Interviewer: What stands out at this site is a proline in a loop of the target, followed directly by two glycines: a stiff, greasy knob beside a stretch of bare backbone. The target is the urease accessory protein UreD from Nocardioides, possibly just one domain of it. The binder is a nanobody, and both chains are numbered sequentially from their first residue.

Target sequence: MRTRTRTEVRSSHLRAFRLDDERVALVPEQAVLLAGDHVTVRVRVDAGERLRLVEPGGTVAYAMRGLDARWDVEIEVEPGGALAWDAEPFVVADGADVHRGLRVEAGGAVSLRETLVLGRSGEGPGRLRTRTDVTRAGVPLLVEELDSGVGLGGHRVLDQVLHLGTDCARDGMRLESGDCLHRWLGGAVHESRLYSSSPSPE
Starting binder sequence: QVQLQESGGGLVQPGGSLRLSCAASGSISSMDVAGWYRQAPGKQREPVAISGPGGRTYYAEPVKGRFTISRDNAQNKVYLQMNSLKPEDTAVYYCWLLDYDARSFSWGQGTQVTVSS

This is the structural model for those sequences.
Amino acid sequence: MRTRTRTEVRSSHLRAFRLDDERVALVPEQAVLLAGDHVTVRVRVDAGERLRLVEPGGTVAYAMRGLDARWDVEIEVEPGGALAWDAEPFVVADGADVHRGLRVEAGGAVSLRETLVLGRSGEGPGRLRTRTDVTRAGVPLLVEELDSGVGLGGHRVLDQVLHLGTDCARDGMRLESGDCLHRWLGGAVHESRLYSSSPSPE
Amino acid sequence: QVQLQESGGGLVQPGGSLRLSCAASGSISSMDVAGWYRQAPGKQREPVAISGPGGRTYYAEPVKGRFTISRDNAQNKVYLQMNSLKPEDTAVYYCWLLDYDARSFSWGQGTQVTVSS
């Protein structure tokens, strides 16, 4: 009789590629992100387990000719589990229209970096709308929506790290729960004050 | 869409080596991701090795230390050097390429590798 949830990574468009005891790579098995795509990623981390997600390459959302696309991530980490995901930049090119959803049930520790980029060099920005929902034992810790059309002040890069159930000794916004969010807005990824703190995949 | 053709498969004894080659019909850029999957009879397809931007490489745990992925972007080729082969490595090996400029994912037709005494 099964009595516990297994650690797993599943996706509609990405393949989970286990590298070693802790690391899983997410690799597209088809081109993404295109008009009409709905990419899903679901991550579960069992009690007592550690998982690090890596991405061998970043994601570009391409021009969609008036259509849109969705990128939805669901994360559940059991008490005593830990997830680290230092995601590669997600680029929303000129003419793309992307909805990103993030839902996190943080029973255990979660460290999540997202780098969101509006437009490639030399082009106009794409349109990005995000919704983030973080809970712990059903209690909301963070609910946030962002819309690039009104909310980023002309900046092209949003870089952020969310630390849940783990030490956040750095400067940043403390949530009422004691968890933290570090955020930077600017013009280019390499200028982020958070950039040098990313794990190297080397 | 880029076409991929694998070669270099065959029959080899345990402990032997093979080098797989994958020829792409179009350019491979430094921003592309390439790799190898394999599928044994009656099993699901599984990843083997990945070559990503910046010269980064990633290997499935069963092949780490024995297999080496490489690529020659100037020649439009991806390689898989397979050493210390085991019967468990018997499978059809598929090359794949994620071409960010062409916004396409391609895969080859496969090459059979058989490790048997």
């Amino acid at each position: 009789m099964r009595t516990r949830t297994r650690t797993e990574v599943r996706s509609s468009h990405l393949r989970a590629f286990r590298l070693d005891d802790e690391r899983v790579a997410l690799v597209p098995e088809q081109a993404v992100l295109l008009a009409g795509d709905h990419v899903t990623v679901r991550v579960r981390v069992d009690a007592g387990e550690r998982l690090r997600l890596v991405e061998p390459g970043g994601t570009v959302a391409y021009a969609m000719r008036g259509l849109d696309a969705r990128w939805d991530v669901e994360i559940e980490v059991e008490p005593g589990g830990a997830l680290a995901w230092d995601a590669e930049p997600f680029v929303v090119a000129d003419g793309a229209d992307v909805h990103r959803g993030l839902r996190v049930e943080a029973g255990g520790a979660v460290s999540l970096r997202e780098t969101l980029v509006l437009g490639r060099s030399g082009e106009g920005p794409g349109r990005l709308r995000t919704r983030t929902d973080v809970t712990r034992a059903g209690v909301p810790l963070l609910v946030e929506e962002l819309d690039s059309g009104v909310g980023l002040g002309g900046h092209r890069v949003l870089d952020q790290v969310l630390h849940l159930g783990t030490d956040c000794a750095r400067d940043g916004m403390r949530l009422e729960s004691g968890d933290c969010l570090h955020r930077w807005l600017g013009g280019a990824v390499h200028e982020s004050r958070l950039y040098s703190s990313s794990p190297s995949p080397e | 869409q880029v076409q991929l053709q694998e070669s270099g498969g065959g029959l080899v004894q345990p402990g032997g080596s093979l080098r797989l080659s994958c020829a792409a019909s179009g350019s491979i850029s430094s921003m592309d991701v390439a790799g190898w999957y394999r599928q044994a009879p009656g099993k699901q397809r599984e990843p083997v090795a990945i070559s990503g931007p910046g010269g980064r490489t990633y290997y499935a745990e069963p092949v780490k230390g024995r297999f080496t992925i490489s690529r020659d972007n100037a020649q439009n080729k991806v390689y898989l050097q397979m050493n210390s082969l085991k019967p468990e490595d018997t499978a059809v090996y598929y090359c794949w390429l994620l071409d960010y400029d062409a916004r396409s994912f391609s895969w080859g037709q496969g090459t059979q590798v058989t490790v048997s005494s």

What does the nanobody put against that proline?

Designer: The proline is P56, and in the starting model three binder residues pack on it: V33 from CDR1, and I50 and Y58 from CDR2. CDR3 covers the neighbouring surface, with W96 on the target's V27, L98 on P28, and F105 on P28, E29 and Q30. All of this is computed, the structures as well as the verdicts on whether a mutation strengthens, weakens or preserves binding; none of it is measured. Each mutation is tried on the best design so far, which changes only when a step is predicted to improve it.

Interviewer: Start with Y58D, in CDR2. The binder's Y58 packs on the target's L19, V54 and P56. Does the mutation damage binding?

Designer: It does; predicted binding suffers badly, and the starting design stays the best so far. With D58 the model no longer settles on a trustworthy arrangement, so there are no new contacts to read. The likely reason is that a small, charged side chain is a poor replacement for a broad aromatic ring among greasy neighbours.

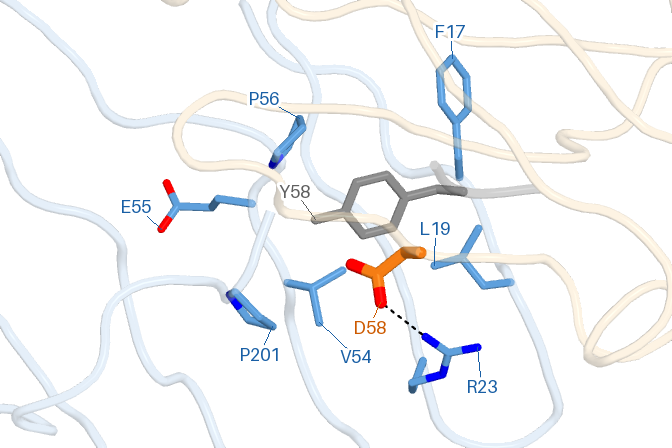
Close-up of Y58D, with the old side chain in gray, the new one in orange and target residues including L19, V54 and P56 in blue. Throughout, dashed lines are the polar contacts of just the one model drawn; the text counts only contacts that most of the models share.

Interviewer: Next is R56I, also in CDR2. The binder's R56 only grazes the target's P56 and E88. Is the variant worse at binding than the best design so far?

Designer: Yes, much worse by prediction, so the starting design is kept. Again the model gives no reliable placement for the new residue. Isoleucine gives up a positive charge near the acidic E88, which may contribute, but such light contacts don't fully explain so large a loss.

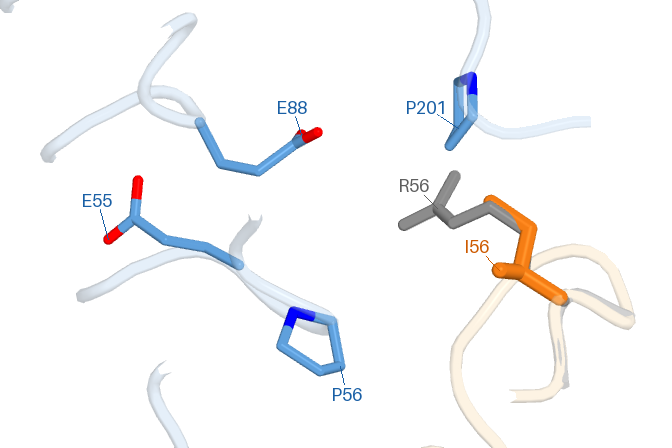
Close-up of R56I, with the variant laid onto the earlier design's pose and the target's E55, P56 and E88 drawn.

Interviewer: Now CDR3, with F105R. F105 packs on the target's P28, E29 and Q30. Does arginine there hurt the binder's binding?

Designer: Yes, it is predicted to hurt binding severely, and the starting design remains the best so far. The interface can't be modelled with confidence, so R105 has no contacts to report. Arginine could in principle suit E29, but a long charged chain is probably a poor substitute for a greasy ring against P28.

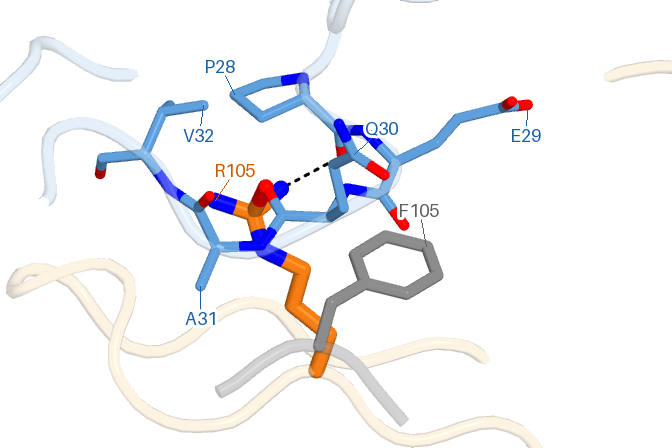
Close-up of F105R, with the target's P28, E29, Q30 and A31 drawn.

Interviewer: I50Y swaps a CDR2 residue that packs on three target residues: F17, V27 and P56. What's the likely effect?

Designer: Likely a large loss in binding, on the predictions, so I50 stays. No dependable pose comes out for Y50. Tyrosine is much bulkier than isoleucine and carries a polar group, and the likely problem is fitting it where a compact greasy residue already touches three neighbours.

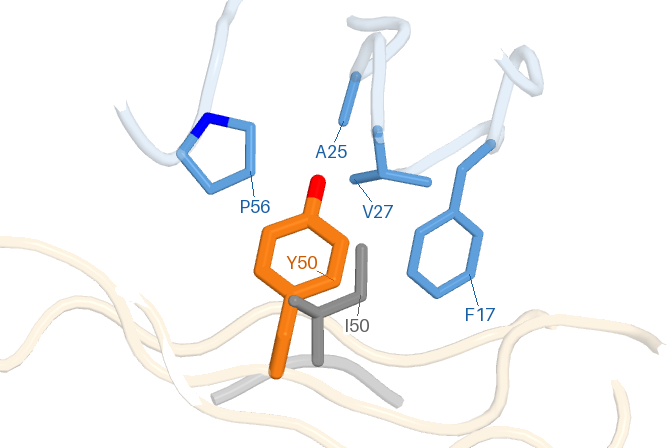
Close-up of I50Y, with the target's F17, V27 and P56 drawn.

Interviewer: Back to the binder's R56, still only grazing the target's P56 and E88. This time it's R56M. Is that something I'd regret ordering, binding-wise?

Designer: Probably; predicted binding gets worse, though the drop isn't as large as with R56I. The starting design is still the best so far. M56 holds no lasting contact with the target, and the whole binder shifts in the model. Methionine, like isoleucine, lacks arginine's positive charge, so losing that charge may be the common thread.

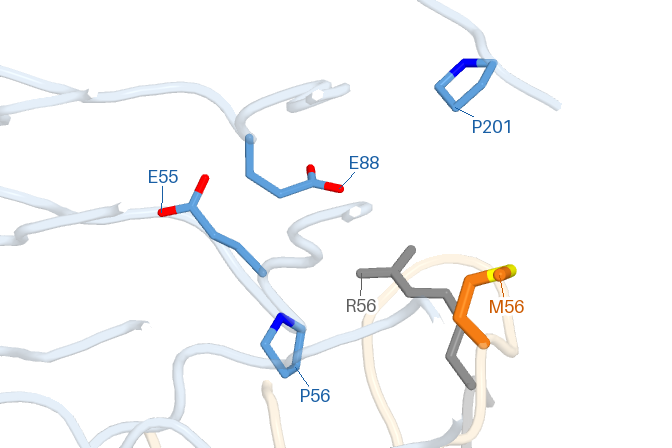
Close-up of R56M, with the target's E55, P56 and E88 drawn.

Interviewer: M31S is in CDR1, at a residue with no lasting contact with the target. Harmful or helpful?

Designer: Helpful, apparently: binding is predicted to improve, and the design carrying M31S becomes the best so far. S31 doesn't touch the target steadily either. The one gain is elsewhere, where the binder's Y100 now packs on the target's G58. Serine is smaller and more polar than methionine, which may suit a spot off the interface, but the contacts don't show how that produces the improvement.

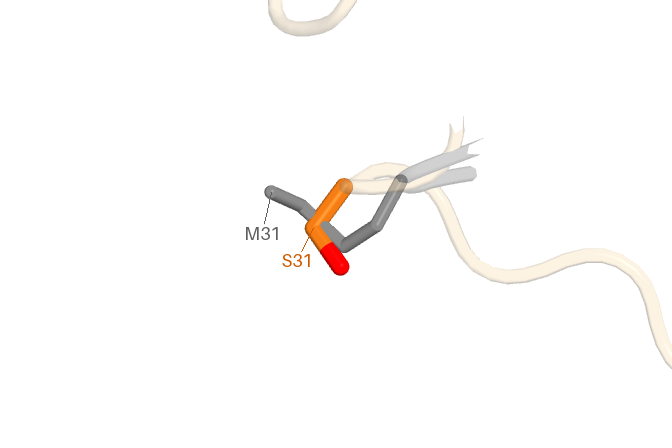
Close-up of M31S, where no target residue is close enough to be drawn.

Interviewer: With M31S in place, the next step is V33I, also in CDR1. V33 packs on the target's P56. Does adding a little more grease there damage binding?

Designer: It does; binding is predicted to weaken, and V33 stays. I33 actually touches more, packing on both P56 and G57, but Y100 loses its packing on G58. A possible reading is that the slightly larger side chain gains contact locally at the expense of the fit next door.

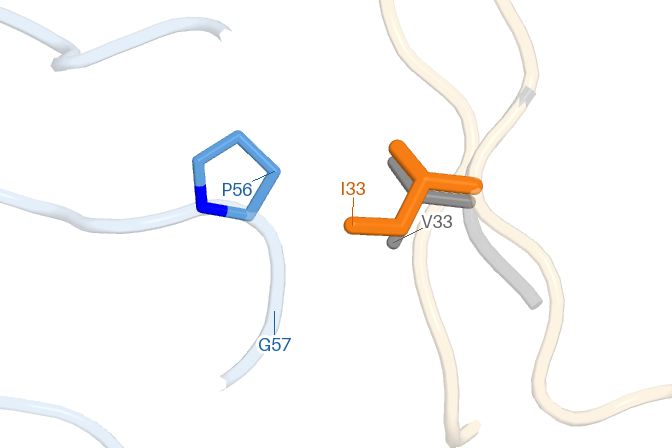
Close-up of V33I, with the target's P56 and G57 drawn.

Interviewer: Same position, V33T. The valine still packs on the target's P56, and threonine is close to it in size. Is this variant worse at binding than the best design so far?

Designer: Yes, worse by prediction, so the M31S design is kept. T33 makes only slight contact with P56 and G57. Beyond it, L98 comes away from P28, and Y100 loses both its packing on G58 and its side-chain hydrogen bond to that glycine's backbone. Threonine's polar group is probably less at home against a proline than valine's plain hydrocarbon surface.

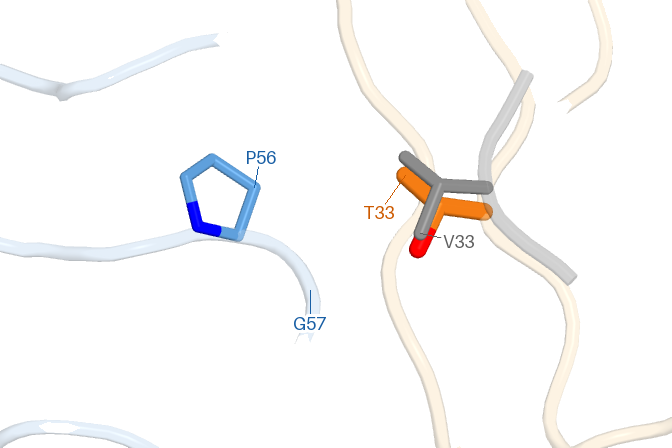
Close-up of V33T, with the target's P56 and G57 drawn.

Interviewer: Y58 comes up again, packed on the target's L19, V54 and P56. The mutation is Y58K. Does it hurt the binder's binding?

Designer: Yes, the predicted harm is large, and Y58 stays in the best design so far. As with Y58D, the model finds no arrangement to trust. The two replacements carry opposite charges, so the sign of the charge seems to matter less than the loss of the ring.

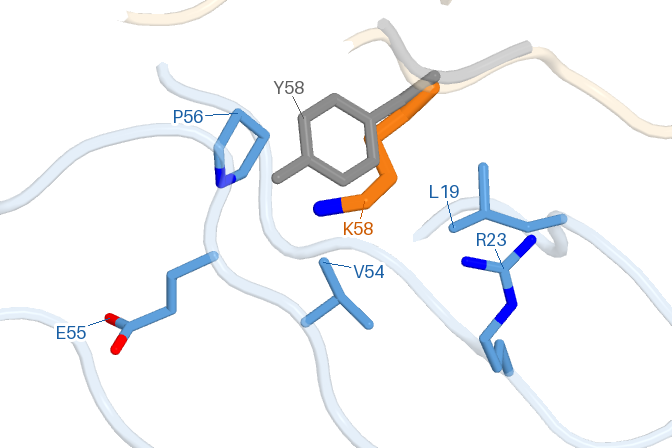
Close-up of Y58K, with the variant laid onto the earlier design's pose and the target's L19, V54 and P56 drawn.

Interviewer: W96D is at the start of CDR3, where W96 packs on the target's V27. What's the likely effect?

Designer: Likely a large loss in binding, according to the predictions, so W96 is kept. D96 can't be placed with any confidence. Aspartate is small and charged, and it probably can't replace a large aromatic surface against a greasy valine.

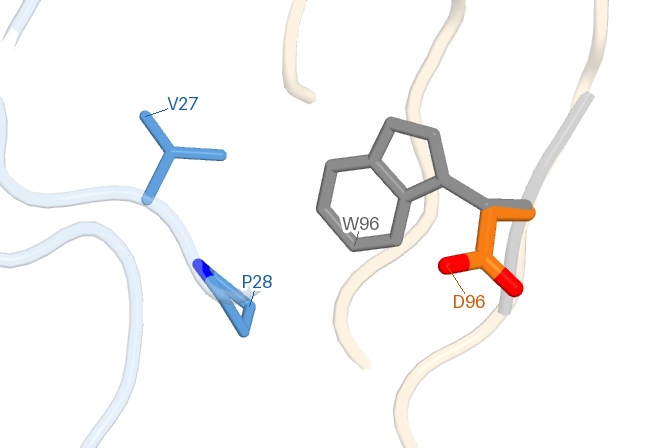
Close-up of W96D, with the variant laid onto the earlier design's pose and the target's V27 and P28 drawn.

Interviewer: D101R is further along CDR3, at a residue with no lasting contact with the target. Is it something I'd regret ordering, binding-wise?

Designer: No, it is predicted to improve binding. The best design so far now carries M31S and D101R. R101 makes no steady contact either, so the contact picture doesn't account for the gain. The mutation does turn a negative charge into a positive one, and that could act at a distance, but this is only a guess.

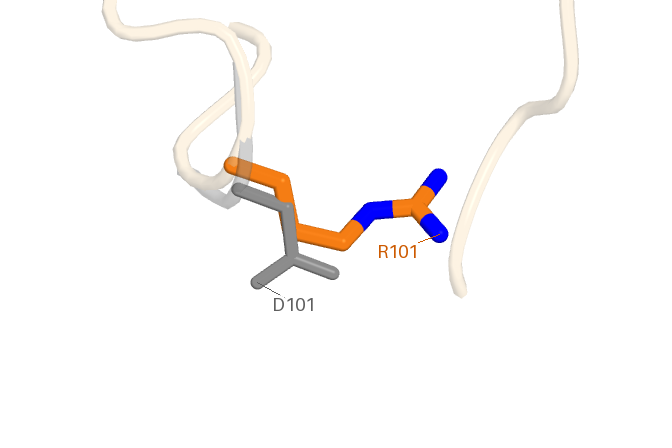
Close-up of D101R, where no target residue is close enough to be drawn.

Interviewer: F105 now packs on the target's A31 as well as P28, E29 and Q30. The mutation is F105W, which keeps an aromatic ring. Harmful or helpful?

Designer: Harmful, apparently, and by a wide margin in the predictions. F105 stays. W105 has no reliable pose, so there are no new contacts to compare. Since tryptophan is aromatic too, its greater bulk is the likeliest difficulty: being a greasy ring isn't enough here.

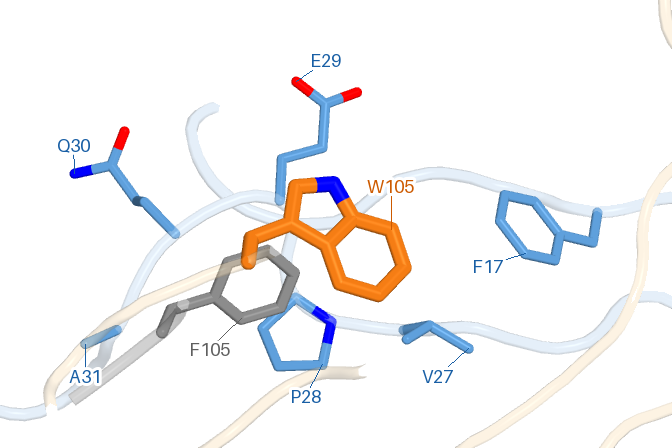
Close-up of F105W, with the target's P28, E29, Q30 and A31 drawn.

Interviewer: Now Y100S in CDR3. Y100 packs on the target's G58 and V60, its side chain hydrogen-bonds to the backbone of G58, and its own backbone hydrogen-bonds to Y62. Does the mutation damage binding?

Designer: It does; predicted binding drops sharply, and Y100 is kept. S100 holds on only to the backbone hydrogen bond with Y62. Contacts loosen elsewhere too: the binder's Y37 leaves E29 and its P47 leaves R15. Serine can form hydrogen bonds, but it is probably too small to reach what tyrosine reaches.

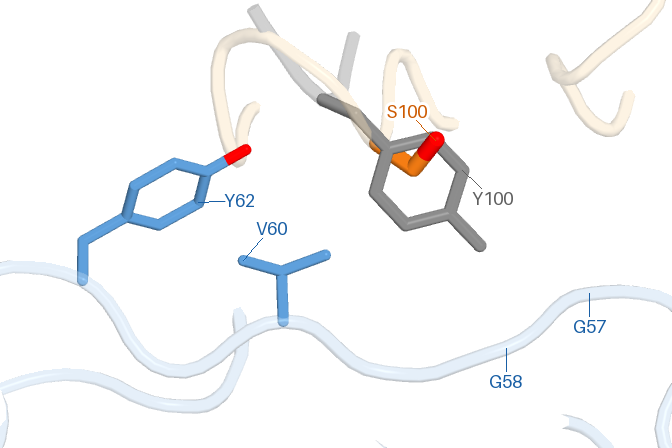
Close-up of Y100S, with the target's G57, G58, V60 and Y62 drawn.

Interviewer: Y100T starts from the same contacts with the target's G58, V60 and Y62. Is this variant worse at binding than the best design so far?

Designer: Yes, far worse by prediction, so the design with M31S and D101R stands. T100 also keeps just the backbone hydrogen bond to Y62, and F105 loses its packing on A31. Threonine is barely larger than serine, so the same shortage of reach is the likely reason.

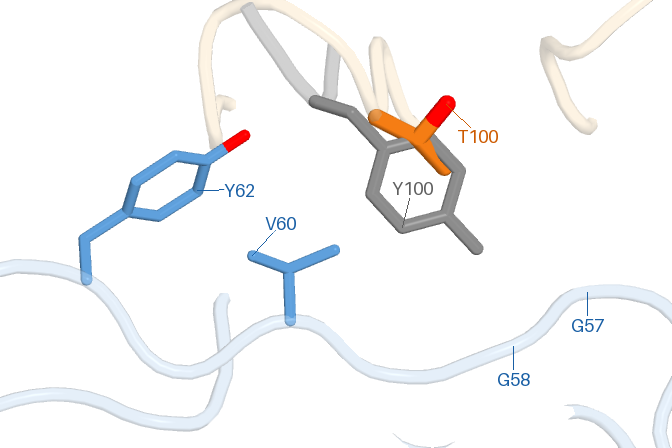
Close-up of Y100T, with the target's G57, G58, V60 and Y62 drawn.

Interviewer: R103G removes a whole side chain from CDR3. The binder's R103 packs on the target's Y62 but also sits close to R120, another positive charge. Does losing it hurt binding?

Designer: No, it is predicted to help. The best design so far now carries M31S, D101R and R103G. G103 makes only faint contact with A31, L34 and Y62, while the binder's E61 now packs on the target's D20. Relief from the repulsion between two positive charges probably outweighs the lost packing on Y62.

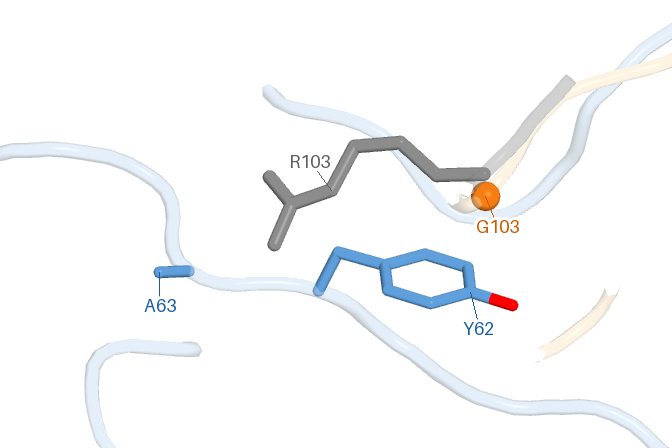
Close-up of R103G, with the target's Y62 and A63 drawn.

Interviewer: Back to Y100, which now packs on the target's G57 and G58. It keeps its side-chain hydrogen bond to the G58 backbone and its own backbone bond to Y62. What's the likely effect of Y100R?

Designer: Likely no real change in binding, as predicted, so Y100 stays in the best design so far. R100's side chain hydrogen-bonds to the backbone of G57 instead, and the backbone bond to Y62 survives. The binder's P53 gains packing on G57 and R101 gains a backbone hydrogen bond to R120, while V33 loses P56. Arginine is long and polar, which probably lets it replace tyrosine's hydrogen bond with one of its own.

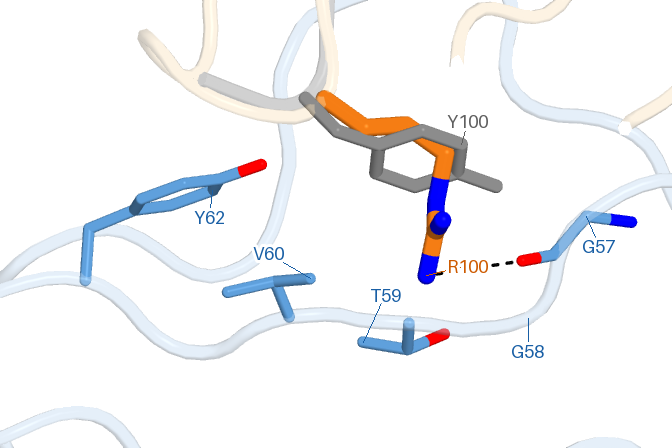
Close-up of Y100R, with the target's G57, G58, V60 and Y62 drawn.

Interviewer: And Y100I, starting from those same contacts with the target's G57, G58 and Y62? Is that something I'd regret ordering, binding-wise?

Designer: Probably; binding is predicted to get worse, and Y100 stays. I100 packs on V60 and keeps the backbone bond to Y62, but it loses both glycines. Y37 gains packing on V27 and a side-chain hydrogen bond to the backbone of P28, and W96 gains packing on P28, yet these don't rescue it. Isoleucine's side chain can't hydrogen-bond, which likely costs it beside exposed glycine backbone.

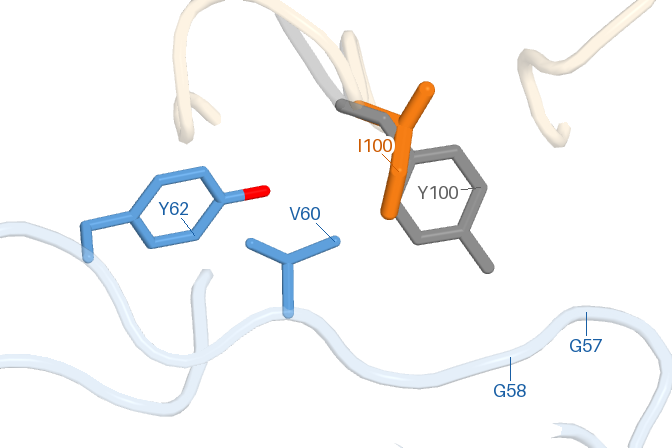
Close-up of Y100I, with the target's G57, G58, V60 and Y62 drawn.

Interviewer: Then Y58H, in CDR2, with Y58 packed as before on the target's L19, V54 and P56. Harmful or helpful?

Designer: Neither, apparently; predicted binding is about the same, so the best design so far keeps Y58. H58 still packs on L19 and P56 but loses V54, and E61 loses D20. In exchange, Y37 gains V27 and the P28 backbone, and W96 gains P28. Histidine is smaller than tyrosine but still has an aromatic ring, which is probably why it is tolerated where aspartate and lysine are not.

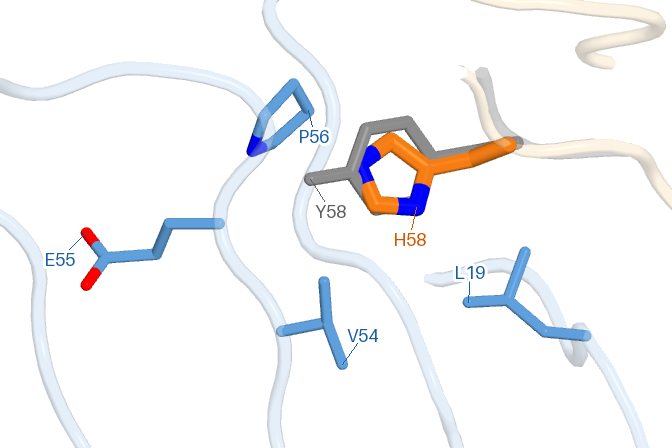
Close-up of Y58H, with the target's L19, V54 and P56 drawn.

Interviewer: So which design comes out on top overall?

Designer: The one carrying M31S, D101R and R103G. It is predicted to bind far better than the starting design, and its modelled interface is a confident one.

Final binder sequence: QVQLQESGGGLVQPGGSLRLSCAASGSISSSDVAGWYRQAPGKQREPVAISGPGGRTYYAEPVKGRFTISRDNAQNKVYLQMNSLKPEDTAVYYCWLLDYRAGSFSWGQGTQVTVSS

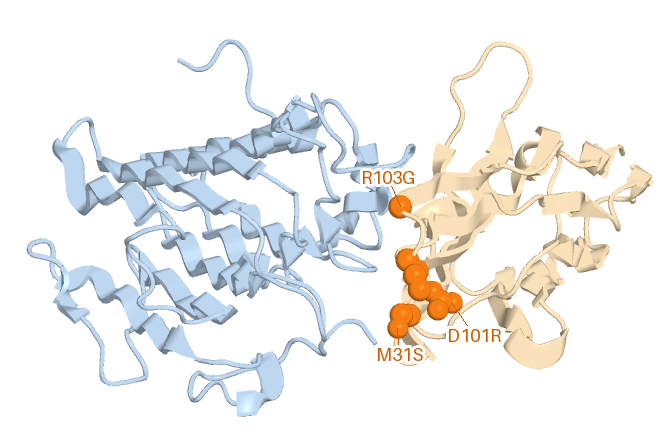
The whole final complex, with the target in pale blue, the binder in pale orange and the side chains that differ from the start as orange spheres.

Interviewer: What does this target want from a binder, then?

Designer: The predictions favor a compact greasy patch around the target's P56. Valine at 33 does better than isoleucine or threonine, and isoleucine at 50 does far better than tyrosine. Position 58 wants an aromatic ring: tyrosine and histidine come out level, while aspartate and lysine fail badly.

On the CDR3 side, W96 against V27 shouldn't become an acid, the only replacement tried there. F105 looks like the most exacting contact, since arginine and tryptophan both fail. Position 100, beside the two glycines, favors a long side chain that can hydrogen-bond to exposed backbone. Tyrosine and arginine manage that, serine and threonine are probably too short, and isoleucine has reach but no hydrogen bond.

Charge matters as well. The predictions favor keeping R56, though its faint contacts don't say why, and avoiding a positive side chain at 103, close to the target's R120. In the framework, K64 forms a salt bridge with the target's D20 and Y37 packs on E29; both look worth keeping, but neither is tested here.

Finally, don't ignore residues that touch nothing. M31S and D101R are both predicted to help without steady contacts of their own, so the benefit is clearer than its cause.